The target is the ferredoxin-type protein NapF from Rhodobacterales.

Target sequence: MTLTRRHLLGGRVEPPPPPPLPRPPWMAEPSACTFCGLCARACPEGIVTTGGLPAIEFHAACTFCGACAEACPEPVFDRGLPPFRHRVLLGEGCLPRLGVTCGSCADICPEAAIRLRPRLGGPPLPALDAAACTGCGACLAACPGDAILILPAEEPPRHG

Starting minibinder: QLREILEEHGLPPNSPEGQREFAREIARNRPRLREMLRRHFPYPEELVDLIRSLKRVLERQRDVLGSDYEDVMRDLEELEREAERELREYRRRQ

Backbone model:
């Protein structure tokens, strides 16, 4: 039976699209971008991508060094604003929610914004203090279950 | 893919000629542009910002685009309106 070949070549359901990538820190006016890529080349952590508007893949944390904003020749970045407006969410794939002990996100957080909360019937759950979170992404890079999400701010940017 | 276009050309990123060639490449991909943008930028807020940036870049290159300008801008404006509608729906669920 060659059903396997048909499944591989044409009958597959496409995977759902990934969630949107967060923007580099201090990015105030995305529509001023000219797609030049200088911000990505300037990032010492290598987390800025420029296949479209600049975005971040948090395989390492943002260090808030400002190199991306300094490299940009257009009025895209404003260092006078908070670096990030995105929200961090501890999601469904979290290993403690599945009965497996884990504290990687709490261990790595430089602001100690994630604490493990004991509970009955399972390992402690991580809990995020949003007021302490800088949005740096260290926890995303460290999560073995890829359970941590970056979500946009609850209100859209004020651009017009 | 739009994300790969900049890297594949190897042009000086902020030079006038680099910007002109970027505009030509967008126009060259016009028949597939809508599908490319939808596939790679499925989230309405990102898509709206991207389209507005593309429109500004292409407006500066009207002379280079010639007769393609109106068709490219029409396609982008249609997609922008769709994405703005989807963004309003997303915000209502907040």
């Amino acid at each position: 039976m060659t059903l396997t070949r048909r499944h591989l070549l044409g009958g597959r359901v496409e995977p759902p699209p990934p969630p949107p990538l967060p923007r580099p820190p201090w990015m105030a006016e995305p529509s001023a971008c000219t797609f030049c890529g200088l911000c990505a080349r300037a990032c010492p952590e290598g987390i800025v991508t420029t296949g479209g508007l600049p975005a971040i893949e948090f395989h390492a944390a943002c260090t808030f060094c400002g190199a991306c904003a300094e490299a940009c020749p257009e009025p895209v970045f404003d260092r006078g604003l908070p670096p990030f407006r995105h929200r961090v969410l501890l999601g469904e794939g979290c290993l403690p929610r599945l009965g497996v002990t884990c504290g990687s996100c709490a261990d790595i957080c430089p602001e100690a914004a994630i604490r493990l909360r004991p509970r009955l019937g399972g390992p402690p759950l991580p809990a995020l203090d949003a007021a302490a979170c800088t949005g740096c992404g260290a926890c995303l890079a460290a999560c073995p279950g890829d359970a941590i999400l970056i979500l946009p701010a609850e209100e859209p940017p004020r651009h017009g | 893919q739009l994300r790969e276009i900049l890297e594949e050309h190897g042009l000086p990123p902020n030079s006038p000629e680099g910007q002109r060639e970027f505009a030509r490449e967008i126009a060259r991909n016009r028949p597939r542009l809508r599908e490319m943008l939808r596939r790679h930028f499925p989230y309405p807020e990102e898509l709206v910002d991207l389209i507005r940036s593309l429109k500004r870049v292409l407006e500066r290159q009207r002379d280079v685009l010639g007769s393609d300008y109106e068709d490219v801008m029409r396609d982008l404006e249609e997609l922008e309106r769709e994405a703005e509608r989807e963004l309003r729906e997303y915000r209502r669920r907040q």

All structures and binding outcomes here are predictions, with no measurements behind them.

The first mutant is S53D. The binder's Ser53, in helix 3, rests against target Ser31 and Phe35 and hydrogen bonds to the Cys33 backbone. Per the model, S53D probably lowers affinity sharply, and the starting design remains the current lead. No reliable binding pose emerges, perhaps because a larger, charged group fits poorly so close to the target backbone.

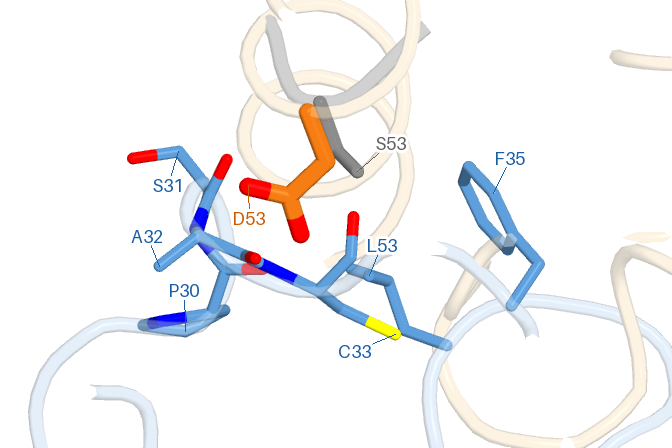
S53D laid onto the earlier pose, with the old side chain gray, the new one orange, and target residues, including Ser31, Cys33 and Phe35, blue. In every panel, a dashed line is a polar contact in that particular model; the text counts only contacts that most of the models share.

Y43V/S53T changes the same serine along with the binder's loop residue Tyr43, which lies along target Pro18 to Pro20 and hydrogen bonds to the Pro17 and Pro18 backbone. When the pair enters the current lead, predicted binding is greatly weakened, so it is dropped. The binder cannot be placed confidently. Lost ring stacking or crowding by threonine's methyl could be responsible.

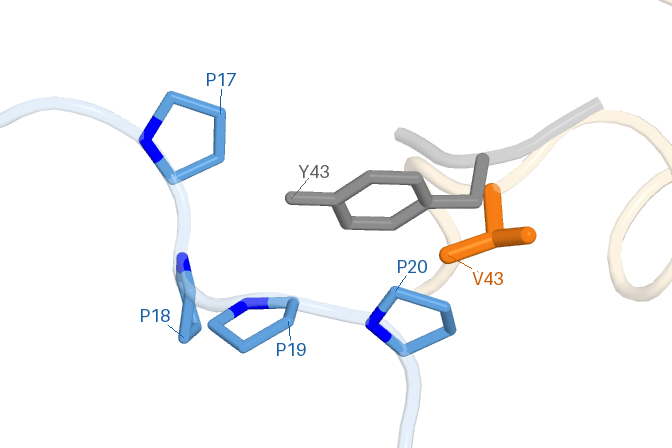
Y43V laid onto the earlier pose, beside target Pro17 to Pro20.

L50Y replaces a helix 3 leucine that touches target Phe35, Gly52 and Leu53. Introducing it keeps predicted affinity about level, and leucine stays. The tyrosine still reaches Phe35 and Leu53. As the pose shifts, binder Arg3 and Ser53 gain hydrogen bonds to the target backbone while binder Phe41 leaves Gly52, changes that may cancel out.

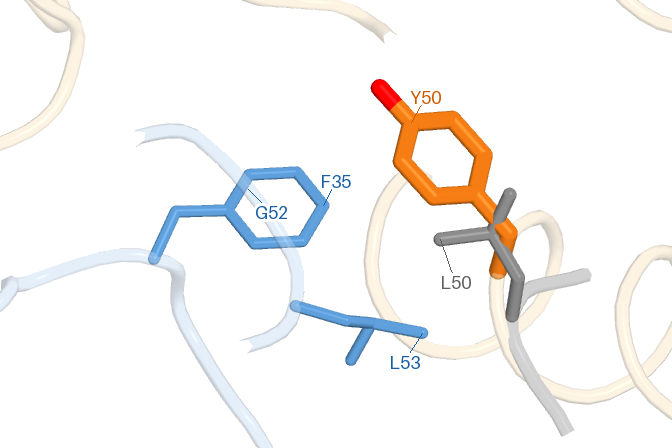
L50Y with target Phe35, Gly52 and Leu53.

H40D alters a helix 2 histidine with no consistent target contact. The modelled complex is likely tighter, and this mutant becomes the current lead. The pose shifts, but the aspartate makes no lasting contact either, so the contacts do not explain the gain.

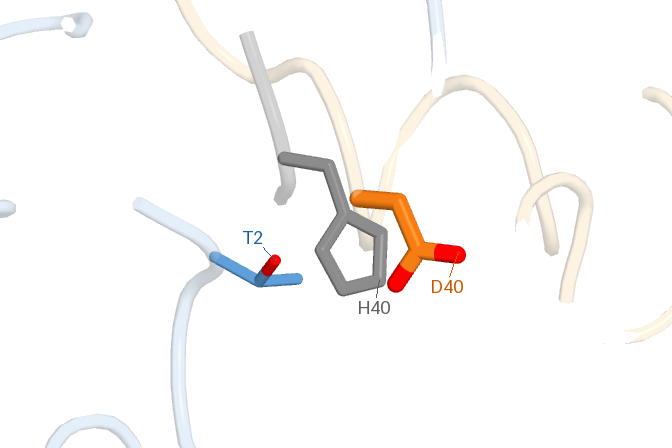
H40D with target Thr2.

R52S shortens a helix 3 arginine that leans on target Ser31. Per the model, it probably lowers affinity, and arginine is retained. The serine only grazes Ser31, and binder Pro42 comes off target Pro17. Arginine's long side chain presumably supplies packing that serine cannot.

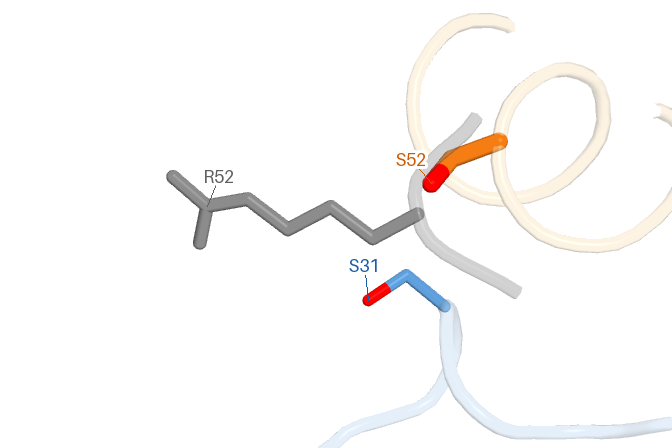
R52S beside target Ser31.

P13S edits the loop after helix 1, where the proline sits against target Cys36. With this edit, computed binding improves, and it is carried forward. The serine merely brushes Cys36. In a shifted pose, binder Arg3 hydrogen bonds to the target Gly51 backbone, while binder Pro42 loses its packing and Tyr43 its hydrogen bonds. Removing proline's constraint may let the binder settle differently.

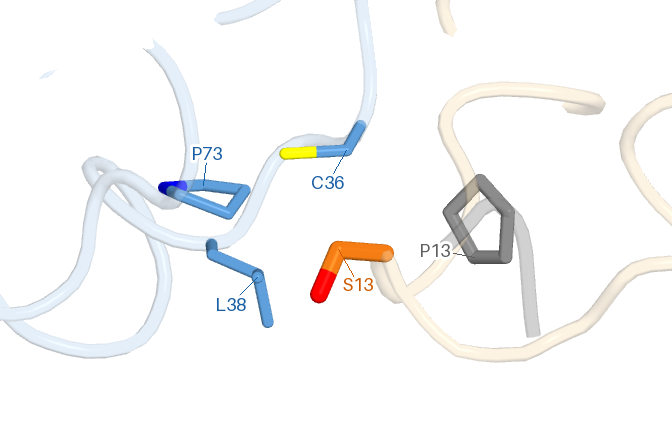
P13S near target Cys36, Leu38 and Pro73, with the old binder laid onto the new pose.

S13L replaces that serine, with its faint contact to target Cys36. Introducing leucine is predicted to keep affinity about the same, so serine stays. Binder Leu13 reaches target Phe35 as binder Phe22 loses it. That such different residues fare alike suggests the earlier gain comes from removing proline.

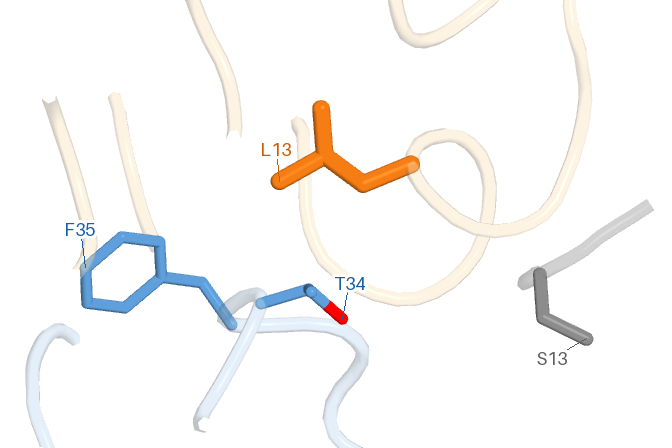
S13L near target Thr34 and Phe35, with the old binder laid onto the new pose.

L47R/L50T changes two helix 3 leucines: Leu47 has no regular target partner, while Leu50 meets target Phe35, Gly52 and Leu53. The modelled complex is likely no different, and neither edit is kept. Arg47 finds no steady partner either, and Thr50 holds only Phe35. New hydrogen bonds from binder Ser53 to the target Pro30 and Ser31 backbone may offset the lost packing.

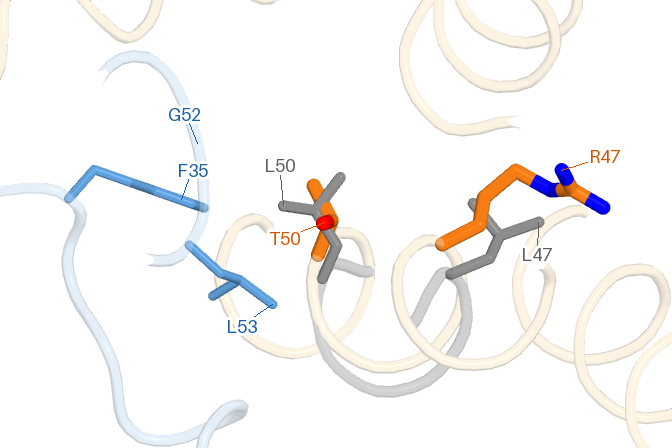
L47R/L50T with target Phe35, Gly52 and Leu53.

S53N returns to the serine nestled against target Ser31, Phe35 and the Cys33 backbone. Per the model, it probably lowers affinity steeply, and it is discarded. There is no dependable pose to inspect. Since neutral asparagine fails as aspartate does, size seems a likelier problem than charge alone.

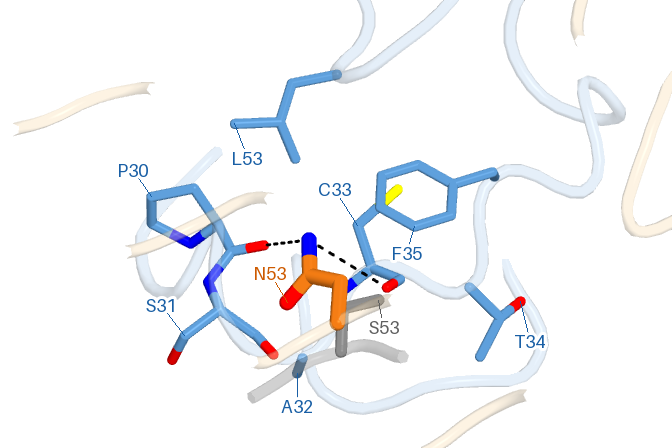
S53N among target Pro30 to Phe35 and Leu53.

L11Q/L50T pairs an edit in helix 1, where Leu11 shares a backbone hydrogen bond with target Cys36, with one at Leu50, still against target Phe35, Gly52 and Leu53. When both are introduced, predicted binding improves, making this the current lead. Gln11 only skims target Cys36 and Arg41, and Thr50 skims Phe35 and Leu53. Binder Leu6 now meets Gly52, and binder His9 and Ser53 hydrogen bond to the target backbone at Thr34 and Pro30, respectively, though Ser53 stops packing against target Ser31. The benefit may be indirect, and neither edit can take sole credit.

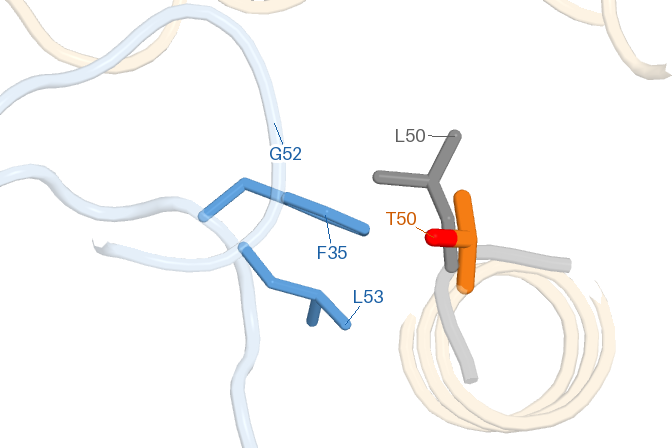
L50T with target Phe35, Gly52 and Leu53.

Q11E/D49S alters that glutamine, loosely near target Cys36 and Arg41, and helix 3's Asp49, which rests on target Pro30. Introducing the pair greatly lowers computed affinity, and it is set aside. Glu11 forms a salt bridge with Arg41, while Ser49 makes only glancing contact with target Pro30, Ser31 and Leu53. Losing the aspartate may outweigh the bridge, but the edits cannot be separated.

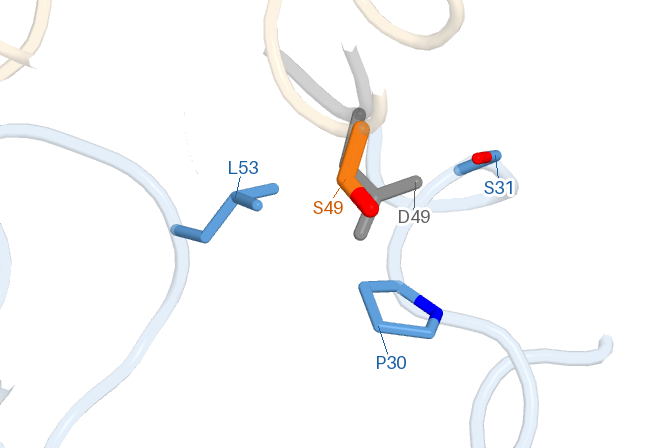
D49S with target Pro30, Ser31 and Leu53.

L6Q/E7Y edits helix 1. Leu6 covers target Phe35, Gly51 and Gly52, and Glu7 hydrogen bonds to target Thr50 and the Gly51 backbone. The predicted complex is likely looser, so the current lead stands. Gln6 touches Gly51 and bonds to the Gly52 backbone, but Tyr7 has no stable contact. The pose shifts, with binder Gln11 reaching target Gly37 and Thr50 while binder His9 and Ser53 lose hydrogen bonds. Either the lost hydrophobic cover or the lost glutamate bonds could account for the decline.

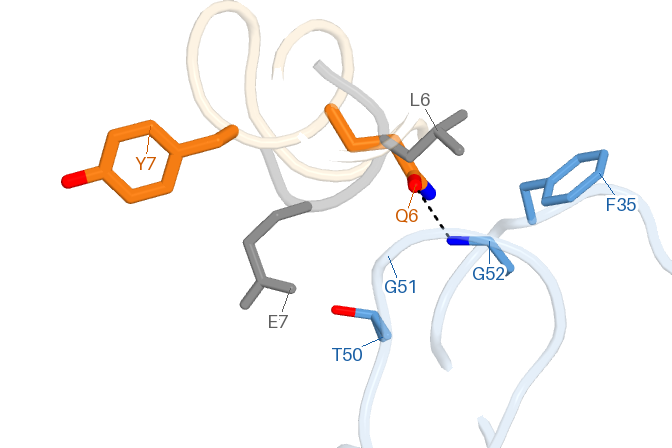
L6Q/E7Y with target Phe35 and Thr50 to Gly52.

F41Y/S53N changes a binder loop phenylalanine lying on target Gly52, plus Ser53, which touches target Phe35 and now bonds to the Pro30, Ser31 and Cys33 backbone. Per the model, the pair probably lowers affinity drastically, and it is rejected. No convincing pose is found. S53N alone does similar damage, so this says little about Tyr41.

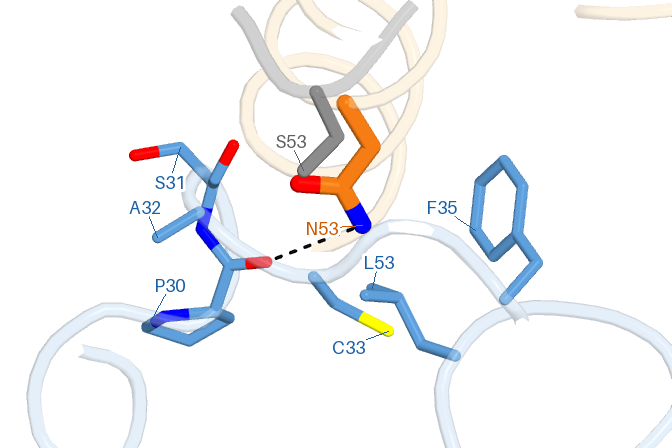
S53N among target Pro30 to Cys33, Phe35 and Leu53.

R56P replaces a helix 3 arginine that contacts target Ala32 and forms a salt bridge with Glu74. With proline there, modelled binding is much weaker, and arginine stays. Pro56 makes no persistent contact, binder Phe22 leaves target Phe35, and binder Ser53 loses its bond to target Cys33. Besides removing the bridge, proline probably distorts the helix a turn from Ser53.

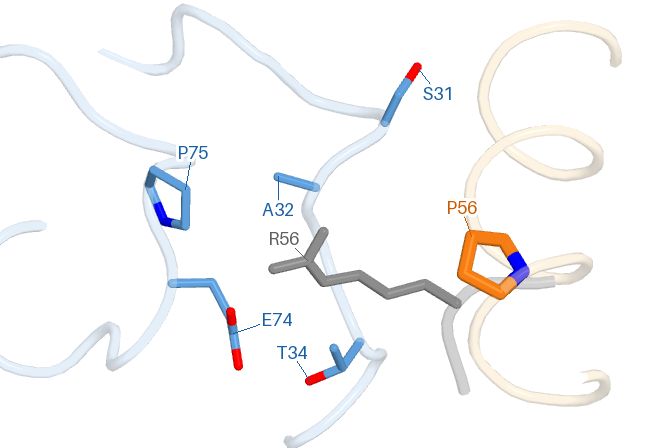
R56P with target residues including Ala32 and Glu74.

P12T edits the binder loop proline that lies against target Arg41. Introducing threonine raises predicted affinity, and the mutant becomes the current lead. The Thr12 backbone hydrogen bonds to Arg41, although binder His9 loses its bond to target Thr34. A less constrained loop may present its backbone to the arginine more readily.

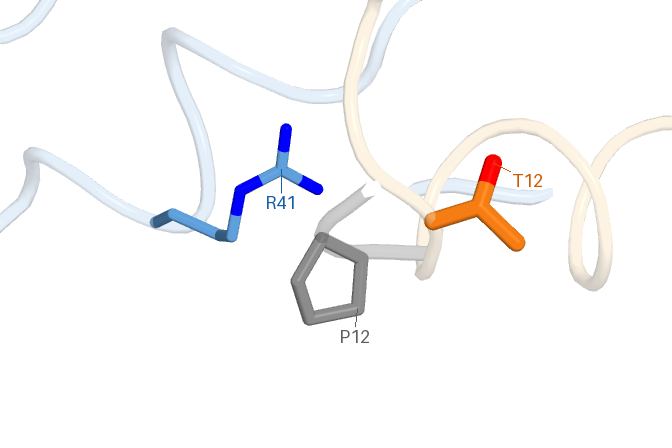
P12T beside target Arg41.

E46F replaces a helix 3 glutamate that is salt bridged to target Arg23. The computed complex is likely looser, and glutamate is kept. Phe46 settles on target Pro20 and binder Asp49 takes over Arg23. Binder Asn14 leaves target Cys36 and replaces Thr12 as a partner of target Arg41. These substitutes apparently do not repay the original contacts.

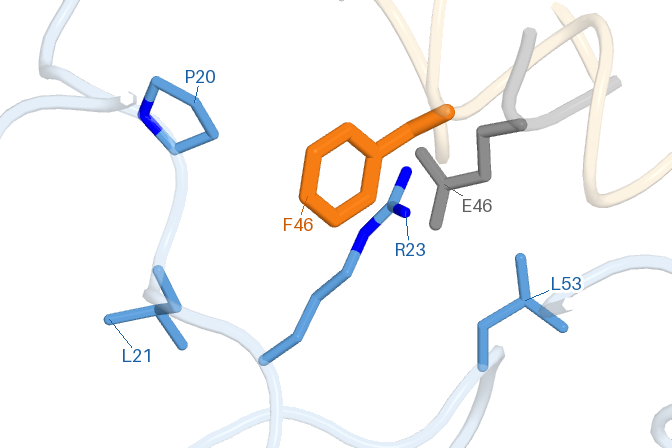
E46F with target Pro20, Leu21, Arg23 and Leu53.

E7Q neutralizes the helix 1 glutamate bonded to target Thr50 and the Gly51 backbone. Per the model, it probably does not alter affinity, and the current lead is unchanged. Gln7 hardly reaches either partner, so those bonds seem to contribute little. That hints that L6Q/E7Y suffers from losing leucine or adding tyrosine's bulk.

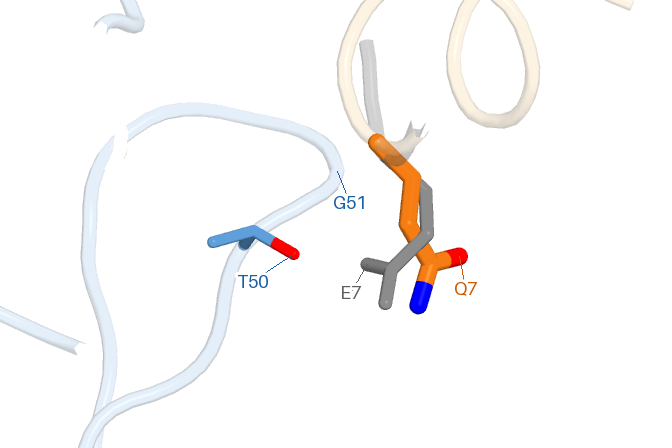
E7Q beside target Thr50 and Gly51.

The best design overall carries L11Q/P12T/P13S/H40D/L50T and is predicted to bind far better than the start.

Final sequence: QLREILEEHGQTSNSPEGQREFAREIARNRPRLREMLRRDFPYPEELVDTIRSLKRVLERQRDVLGSDYEDVMRDLEELEREAERELREYRRRQ

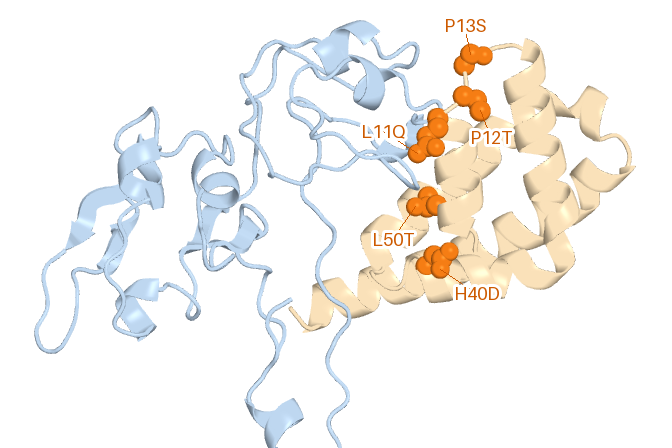
The final complex, with the target pale blue, the binder pale orange and side chains that differ from the start as orange spheres.

The predictions favor a binder that lays an unbroken helix 3 along target Pro30 to Phe35. Binder position 53 wants serine, small enough to approach the target backbone and hydrogen bond to it. Target Phe35 is surrounded by the rings and hydrophobic side chains of binder Leu6, His9, Phe22 and Leu54. Along helix 3, the model prefers glutamate at 46, facing target Arg23, and long arginines at 52 and 56, against target Ser31 and Ala32. In the final complex, binder Arg60 pairs with target Glu74 and binder Tyr43 lies on target Pro19 and Pro20, though neither is tested alone.

The predictions also favor replacing the binder's prolines at 12 and 13, aspartate at 40 for reasons unexplained, and Gln11 together with Thr50. Position 50 appears tolerant, and position 7 does not seem to need its charge. They argue against aspartate or asparagine at 53, proline at 56, serine at 52 and phenylalanine at 46, and against the pairs Y43V/S53T, Q11E/D49S and L6Q/E7Y.